User: The target is a transthyretin/hydroxyisourate hydrolase domain-containing protein from Pseudonocardia: MTLTLRVYDLLHGRPAAEVQARMEYEVDGCWELARVALTDGTGLLTETGPDRHRLPVRIVIDARRYFAAQGVAVTTDEITVDAGTAGPGVSRDVVLQIAPHGYAVWTGHSG

The starting binder is a nanobody: DVQLQASGGGSVQAGGSLRLSCVASQNEDGANVVGWYRQVPGSQRERVALIIFDFTKYAGSVEGRFTISRDNAKNSIYLQMNNLKPEDSAVYYCRAFEDYGYWGQGTQVTVSS

Here is the predicted structure of the unmutated complex.
Amino acid sequence: MTLTLRVYDLLHGRPAAEVQARMEYEVDGCWELARVALTDGTGLLTETGPDRHRLPVRIVIDARRYFAAQGVAVTTDEITVDAGTAGPGVSRDVVLQIAPHGYAVWTGHSG
Amino acid sequence: DVQLQASGGGSVQAGGSLRLSCVASQNEDGANVVGWYRQVPGSQRERVALIIFDFTKYAGSVEGRFTISRDNAKNSIYLQMNNLKPEDSAVYYCRAFEDYGYWGQGTQVTVSS
């Protein structure tokens, strides 16, 4: 599985760098933390998972932490994105646009 | 279709230790998400320990006493069980999370008081 997250800051009109994201897998009916990472200077985060996992995946983005670091008060809390089920050759793209009081998300490549 | 073989069970007195082993028959991505489970007859299977990528998780009843580990070169998963209690008596199973419903053979652990 390859998972790509791109985050754009709508308030400042730029890629959102150093946005904290946690990747979670559902195991035995519970969401389990697998990784914590930050977007790079271009707002990009790429994760490569094992090819044989058939586990549901989600990404939780801490937009509050990002805006608070810039002195911006927000009503947007954590953003949870369903990234589908991991598997052989699976590729998922998540594009996220964030603002202090809202967000827009696009996920996956539907067939 | 990976077969997982659990071994190392046996009888031990309370306070004792055992080390369980699980060997996968093939290389596969189960090494990134693997777990140990236990079951007492008539009860549901309980997760005891889990490795998920770089993280380990334990059931509260075994935390501090049990340690899950793996050796990818040997395609093996281990469960070190210390300070064993009678309530730890169960059949222990290992699992790789690539396929639903497949359970390897279990190994019996019996702890006497």

How does it sit on the target?

Advisor: The structures and outcomes here are computed, not measured, with each design judged at its predicted interface. Numbering is sequential along each chain, not by an antibody scheme.

The binder's CDR2 residues Leu50, Ile52, Phe53 and Phe55 cover a strand surface that includes target Tyr25, Val27, Glu32, Leu33 and Ala34. Target Asp28 takes a hydrogen bond from binder Tyr37 and salt bridges from binder Arg47 and Arg95. Val33 in CDR1 and Phe97 in CDR3 both meet target Leu55.

User: In CDR1, Asp29 only grazes target Arg52. Does D29N weaken or strengthen the association?

Advisor: It is predicted to do neither, so the starting design remains the baseline. Asn29 has no lasting target contact, and the lost charge seems to matter little here.

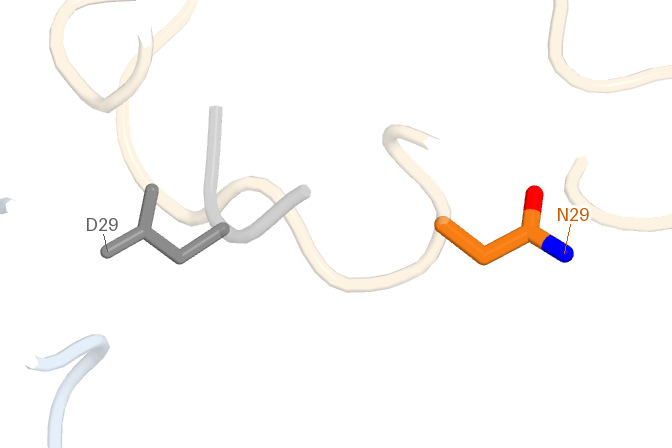
D29N is shown with the old binder laid onto the new pose, old side chain gray and new orange; target residues, blue in close-ups, are too distant to appear. Here and below, any dashes link polar atoms that lie close in one sampled model; the text goes by what most predictions agree on, which may be fewer bonds.

User: Binder Val33 rests against target His53 and Leu55, and CDR3's Glu98 against target Arg52. V33S/E98W would impair recognition: true?

Advisor: True, predicted recognition is far poorer, and the candidate has no reliable pose. Polar serine may suit the leucine contact badly, or tryptophan may crowd the target loop; the two effects can't be separated.

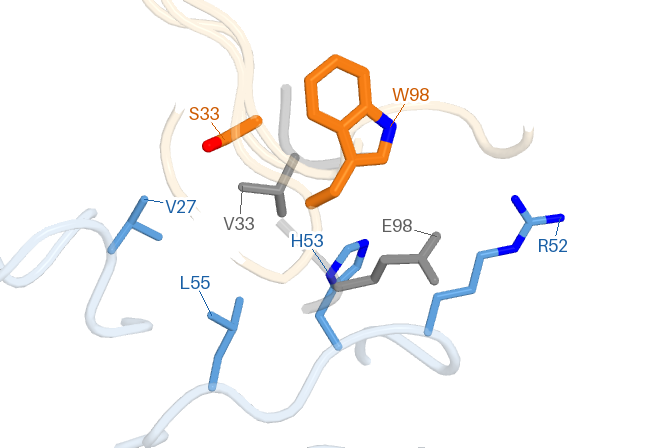
V33S/E98W is shown with target Val27, Arg52, His53 and Leu55.

User: Binder Leu50 touches target Val27 and Glu32, while binder Phe55 covers target Leu33 and Ala34. Would L50A/F55M make the binder better?

Advisor: Probably not; it looks far worse, with no dependable placement in the prediction. Shortening the leucine and losing the ring together may strip too much nonpolar surface from CDR2.

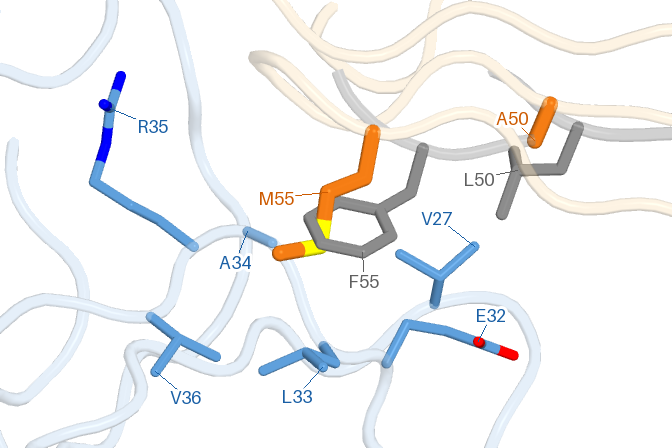
L50A/F55M is shown with target Val27 and Glu32 through Val36.

User: Take binder Val33 alone, beside target His53 and Leu55. Does the V33G candidate bind more tightly than the baseline?

Advisor: No, it is predicted to bind far less tightly, and its position is uncertain. This isolates the valine's importance. Glycine removes the side chain and frees the backbone, so both packing and loop shape may suffer.

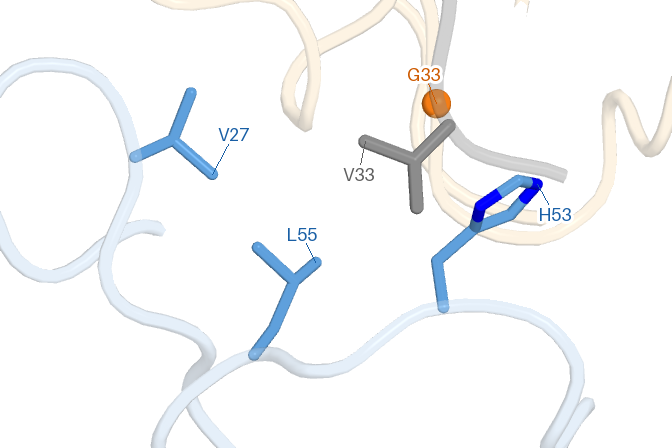
V33G is shown with target Val27, His53 and Leu55.

User: Binder Ile52 lies against target Tyr25, Glu32 and Ala34, and binder Arg95 pairs with target Asp28. Following I52T/R95Q, how does binding compare?

Advisor: Predicted binding is far worse than the baseline's, without a convincing pose. Threonine is smaller and more polar, and glutamine cannot form a salt bridge. Either change could be responsible.

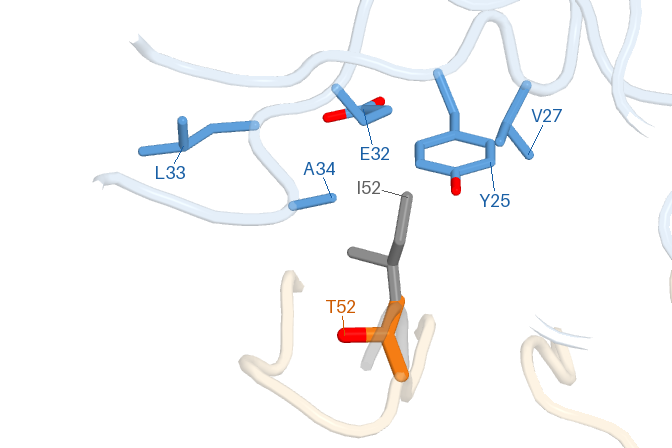
I52T is laid onto the earlier design's pose, with target Tyr25, Val27 and Glu32 through Ala34.

User: The binder's Glu28, in CDR1, has no regular partner on the target. Is binding better with E28W?

Advisor: No, it is predicted to be about the same. Trp28 just brushes target Arg52, while binder Glu98 gains packing and a hydrogen bond with target His53. The ring seems too peripheral to help, and the baseline stays.

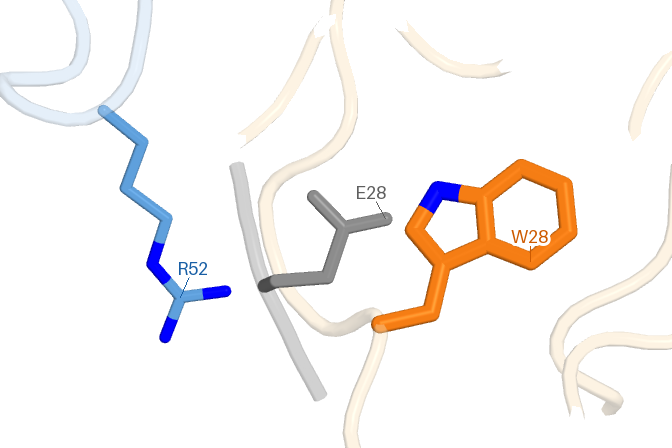
E28W is shown with target Arg52.

User: Binder Phe53 contacts target Tyr25, Ala34 and Pro50; binder Phe55, target Leu33 and Ala34; binder Phe97, target Val27, Asp28 and Leu55. Does F53T/F55Y/F97E weaken or strengthen the association?

Advisor: It weakens it in the prediction. Thr53 hardly reaches target Tyr25 and Ala34, and Glu97 retains only target Leu55, although Tyr55 keeps the old contacts and adds target Arg35. Lost packing and an acid near target Asp28 are plausible causes.

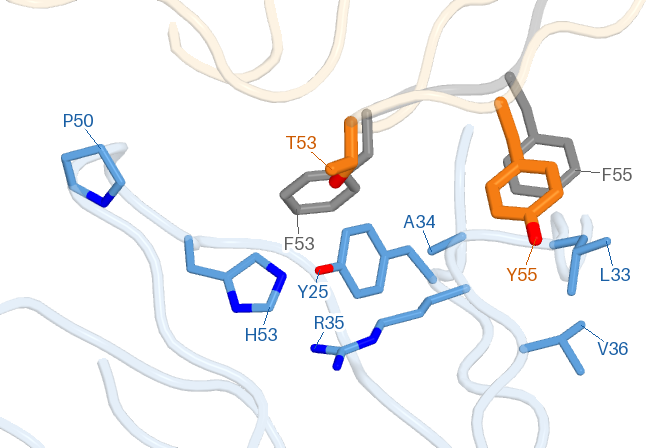
F53T/F55Y is shown with target Tyr25, Leu33 through Val36, Pro50 and His53.

User: Binder Asp29 skims target Arg52, while binder Leu50 and Phe97 share target Val27. D29E/L50V/F97R would impair recognition: true?

Advisor: True, modelled recognition falls sharply, and no trustworthy pose emerges. A shorter side chain and a charged one may spoil the nonpolar cover over target Val27, though no single change can be blamed.

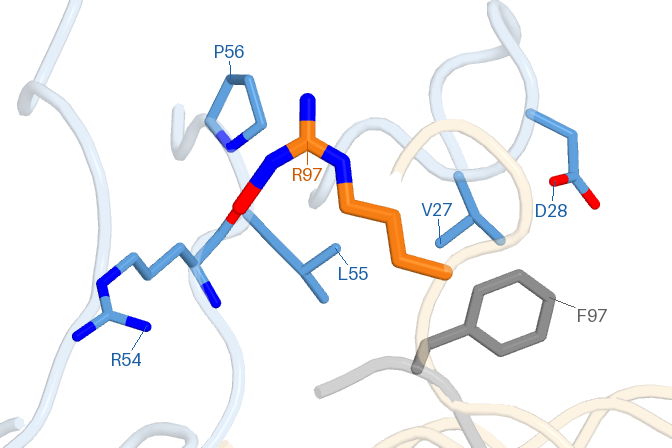
F97R is shown with target Val27, Asp28, Arg54, Leu55 and Pro56.

User: Binder Val33 still meets target His53 and Leu55, and binder Glu98 target Arg52. Would V33F/E98D make the binder better?

Advisor: Probably not; it looks worse in the prediction. Phe33 touches target Val27 instead of valine's partners, while Asp98 lies against target Arg52 and His53. The ring may be too large for the valine's space, though the shorter acid could contribute.

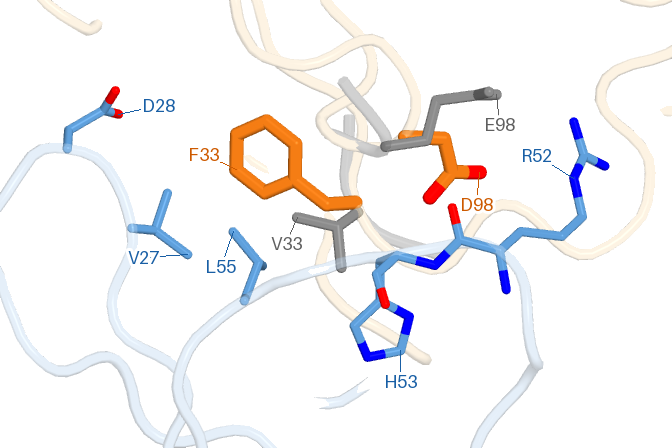
V33F/E98D is shown with target Val27, Asp28, Arg52, His53 and Leu55.

User: F53V/F97W/E98Y replaces the ring on target Tyr25, Ala34 and Pro50, the ring on target Val27, Asp28 and Leu55, and the acid beside target Arg52. Does this candidate bind more tightly?

Advisor: No, about as tightly by prediction, so it isn't kept. Val53 holds target Tyr25 and Ala34, Trp97 holds target Val27 and Leu55, and Tyr98 grazes target Arg52 through Arg54. Binder Asn32 and Val33 gain target Tyr25, while binder Leu50 loses target Glu32. The main nonpolar contacts survive, which may explain the tolerance.

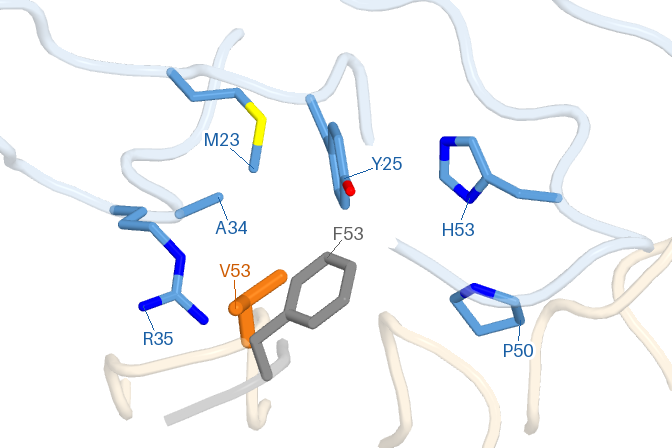
F53V is shown with target residues including Tyr25, Ala34, Arg35 and Pro50.

User: In CDR1, Asn32 lightly touches target Pro50 and His53. Binder Phe55 covers target Leu33 and Ala34, and binder Glu98 meets target Arg52. Following N32L/F55N/E98G, how does binding compare?

Advisor: Predicted binding is comparable, and the baseline stands. Leu32 rests on target Pro50, Asn55 hydrogen-bonds to the backbone of target Ala34, and Gly98 skims target Arg52 through Arg54. The backbones of binder Leu32 and Phe97 also hydrogen-bond to target His53. These gains may offset the lost ring.

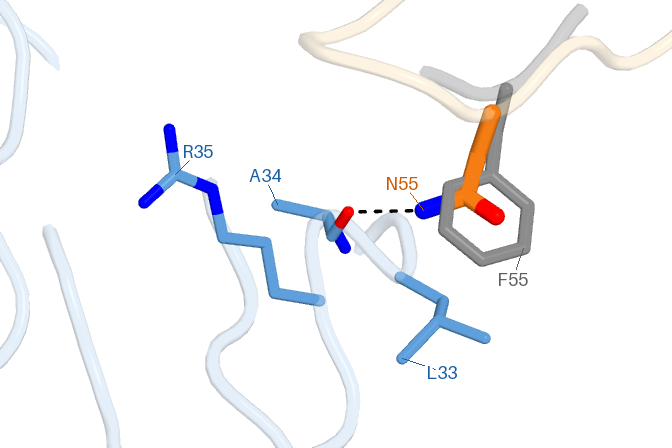
F55N is shown with target Leu33, Ala34 and Arg35.

User: Neither Gly30 nor Ala31 in CDR1 keeps contact with the target. Is binding better with G30D/A31F?

Advisor: Yes, predicted binding is better, and this becomes the baseline. Neither new residue touches the target consistently. Binder Lys57 gains contact with target Glu32, and binder Phe53 leaves target Pro50. The contacts don't explain the gain; a shift in loop shape is one possibility.

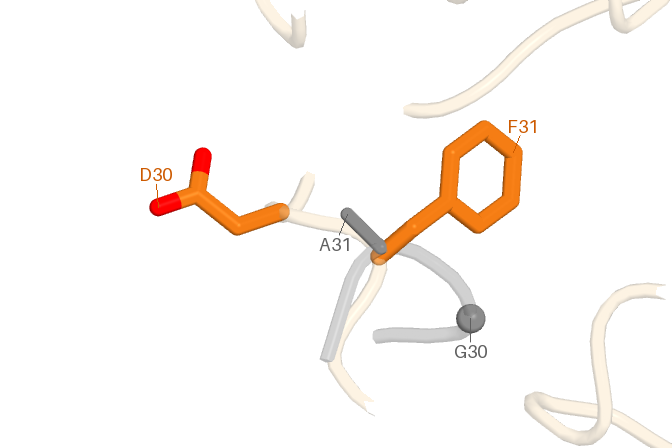
G30D/A31F is shown, with no target residue near enough to draw.

User: Binder Ile52 and Phe53 both touch target Tyr25 and Ala34, and reach target Glu32 and Arg35 respectively. CDR3's Gly101 has no stable contact. Does I52V/F53V/G101D weaken or strengthen the association?

Advisor: It strengthens the predicted association, and all three changes carry forward. Both valines keep target Tyr25 and Ala34, while Asp101 finds no steady partner. Binder Asp54 gains a backbone-to-backbone hydrogen bond with target Ala34. Binder Val33 adds target Tyr25 and binder Phe55 adds target Val36, though binder Tyr100 loses its packing against target Arg54. Smaller side chains may let CDR2 settle against the strand, but no change is isolated.

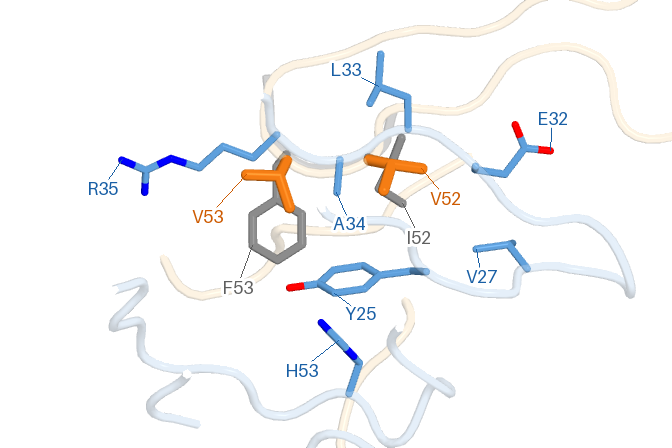
I52V/F53V is shown with target Tyr25, Val27, Glu32 through Arg35 and His53.

User: Binder Val53 now sits on target Tyr25 and Ala34, and binder Phe97 on target Val27 and Leu55. Binder Glu98 forms a salt bridge with target Arg52. V53H/F97G/E98I would impair recognition: true?

Advisor: True, recognition is predicted to suffer. The binder's new His53 hydrogen-bonds to target Tyr25, and target Arg54 gains a backbone bond with binder Ile98 and a salt bridge with binder Asp99. But Gly97 loses hold of the target, and the new bonds may not repay the missing ring.

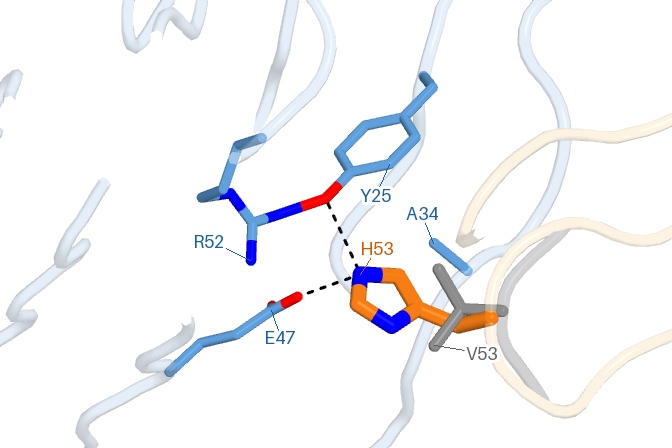
V53H is shown with target Tyr25, Ala34, Glu47 and Arg52.

User: E98G alone removes the side chain that lies against target Arg52 and pairs with its charge. Does this candidate bind more tightly than the baseline?

Advisor: Yes, more tightly in the prediction, so it becomes the baseline. Gly98 only brushes target Arg52 through Arg54. Binder Asn32 gains a hydrogen bond to target His53, while binder Lys57 loses packing against target Glu32. Exposed salt bridges often contribute little, and removing the side chain may let neighboring residues fit the target loop better.

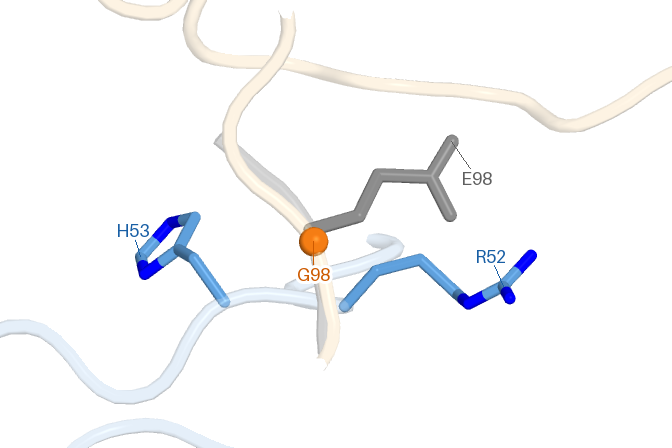
E98G is shown with target Arg52 and His53.

User: In CDR2, Asp54 bonds backbone to backbone with target Ala34. Is binding better with D54V?

Advisor: No, predicted binding is worse. That bond disappears, binder Val53 loses target Arg35, and binder Phe55 loses target Val36, though binder Asp99 gains a salt bridge to target Arg52. Aspartate may support a turn that branched valine disfavors, which would explain how a side-chain change costs a backbone bond.

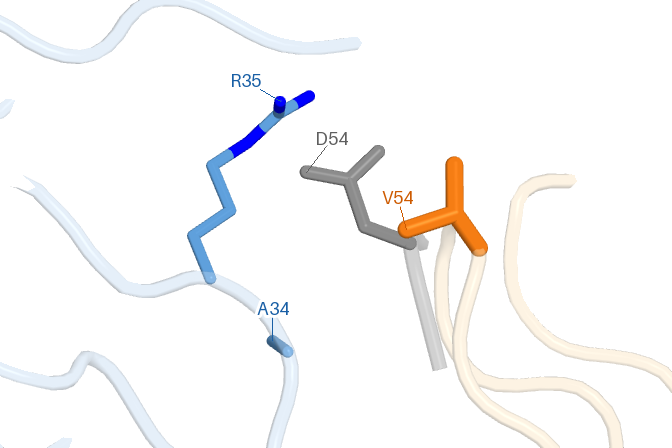
D54V is shown with target Ala34 and Arg35.

User: CDR2's Lys57 forms a salt bridge with target Glu32. Would K57S make the binder better?

Advisor: Probably not; the prediction looks unchanged, and lysine stays. Ser57 hydrogen-bonds to the same glutamate, suggesting that a neutral polar partner is enough here.

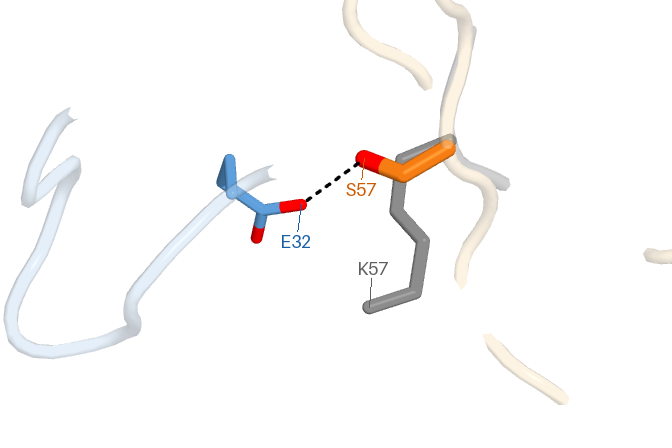
K57S is shown with target Glu32.

User: Binder Val52 rests against target Glu32 and Ala34, and binder Gly98 skims target Arg52 through Arg54. Following V52Q/G98E, how does binding compare?

Advisor: It is predicted to be far worse than the baseline's, with no reliable pose. Restoring glutamate undoes a favorable change, and the longer, polar glutamine may fit poorly against the strand. Their shares of the loss are unknown.

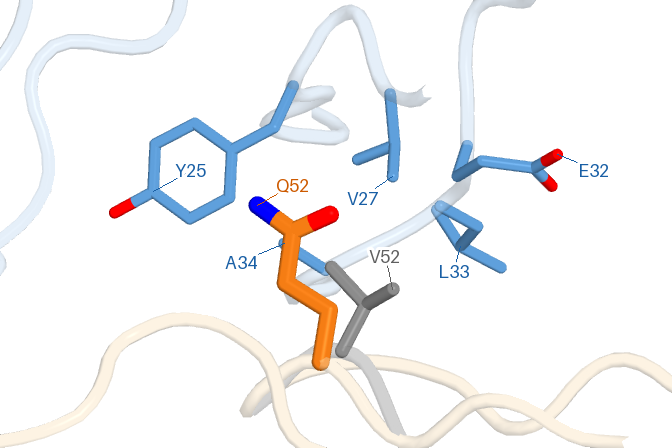
V52Q is laid onto the earlier design's pose, with target Tyr25, Val27 and Glu32 through Ala34.

User: Which design comes out best overall?

Advisor: The one carrying G30D/A31F/I52V/F53V/E98G/G101D: DVQLQASGGGSVQAGGSLRLSCVASQNEDDFNVVGWYRQVPGSQRERVALIVVDFTKYAGSVEGRFTISRDNAKNSIYLQMNNLKPEDSAVYYCRAFGDYDYWGQGTQVTVSS

It is predicted to bind far better than the start, with a confidently modelled interface. In this complex, binder Asp30 and Phe31 do reach the target, at its Pro50 and Arg52 respectively.

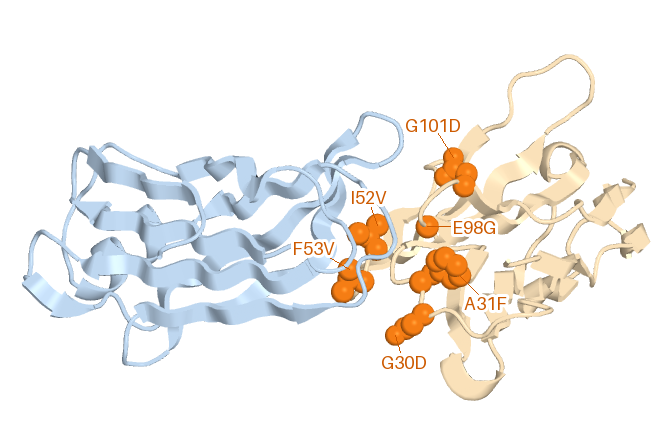
The whole final complex is shown with the target pale blue, the binder pale orange and side chains that differ from the start as orange spheres.

User: What does this target want from a binder?

Advisor: The predictions favor nonpolar cover over target Tyr25, Val27, Ala34 and Leu55. On the binder, that means valine at 33, leucine at 50, compact hydrophobic residues at 52 and 53, and an aromatic ring at 97. Of these, only position 33 is changed in isolation.

Around that patch, the favored design keeps binder Tyr37, Arg47 and Arg95 on target Asp28, a polar residue at binder 57 facing target Glu32, and binder Asp54 bonded to the backbone of target Ala34, with binder Phe55 lying along that strand. Glycine is favored over glutamate at binder 98, with CDR1 engaging the target loop from Pro50 to His53.

The predictions argue against glycine at binder 33 and valine at 54. With less certainty, because the changes come in groups, they also disfavor serine or a bulky ring at 33, a shortened side chain at 50, polar residues at 52, losing the charge at 95, and trading the ring at 97 for a charge or glycine.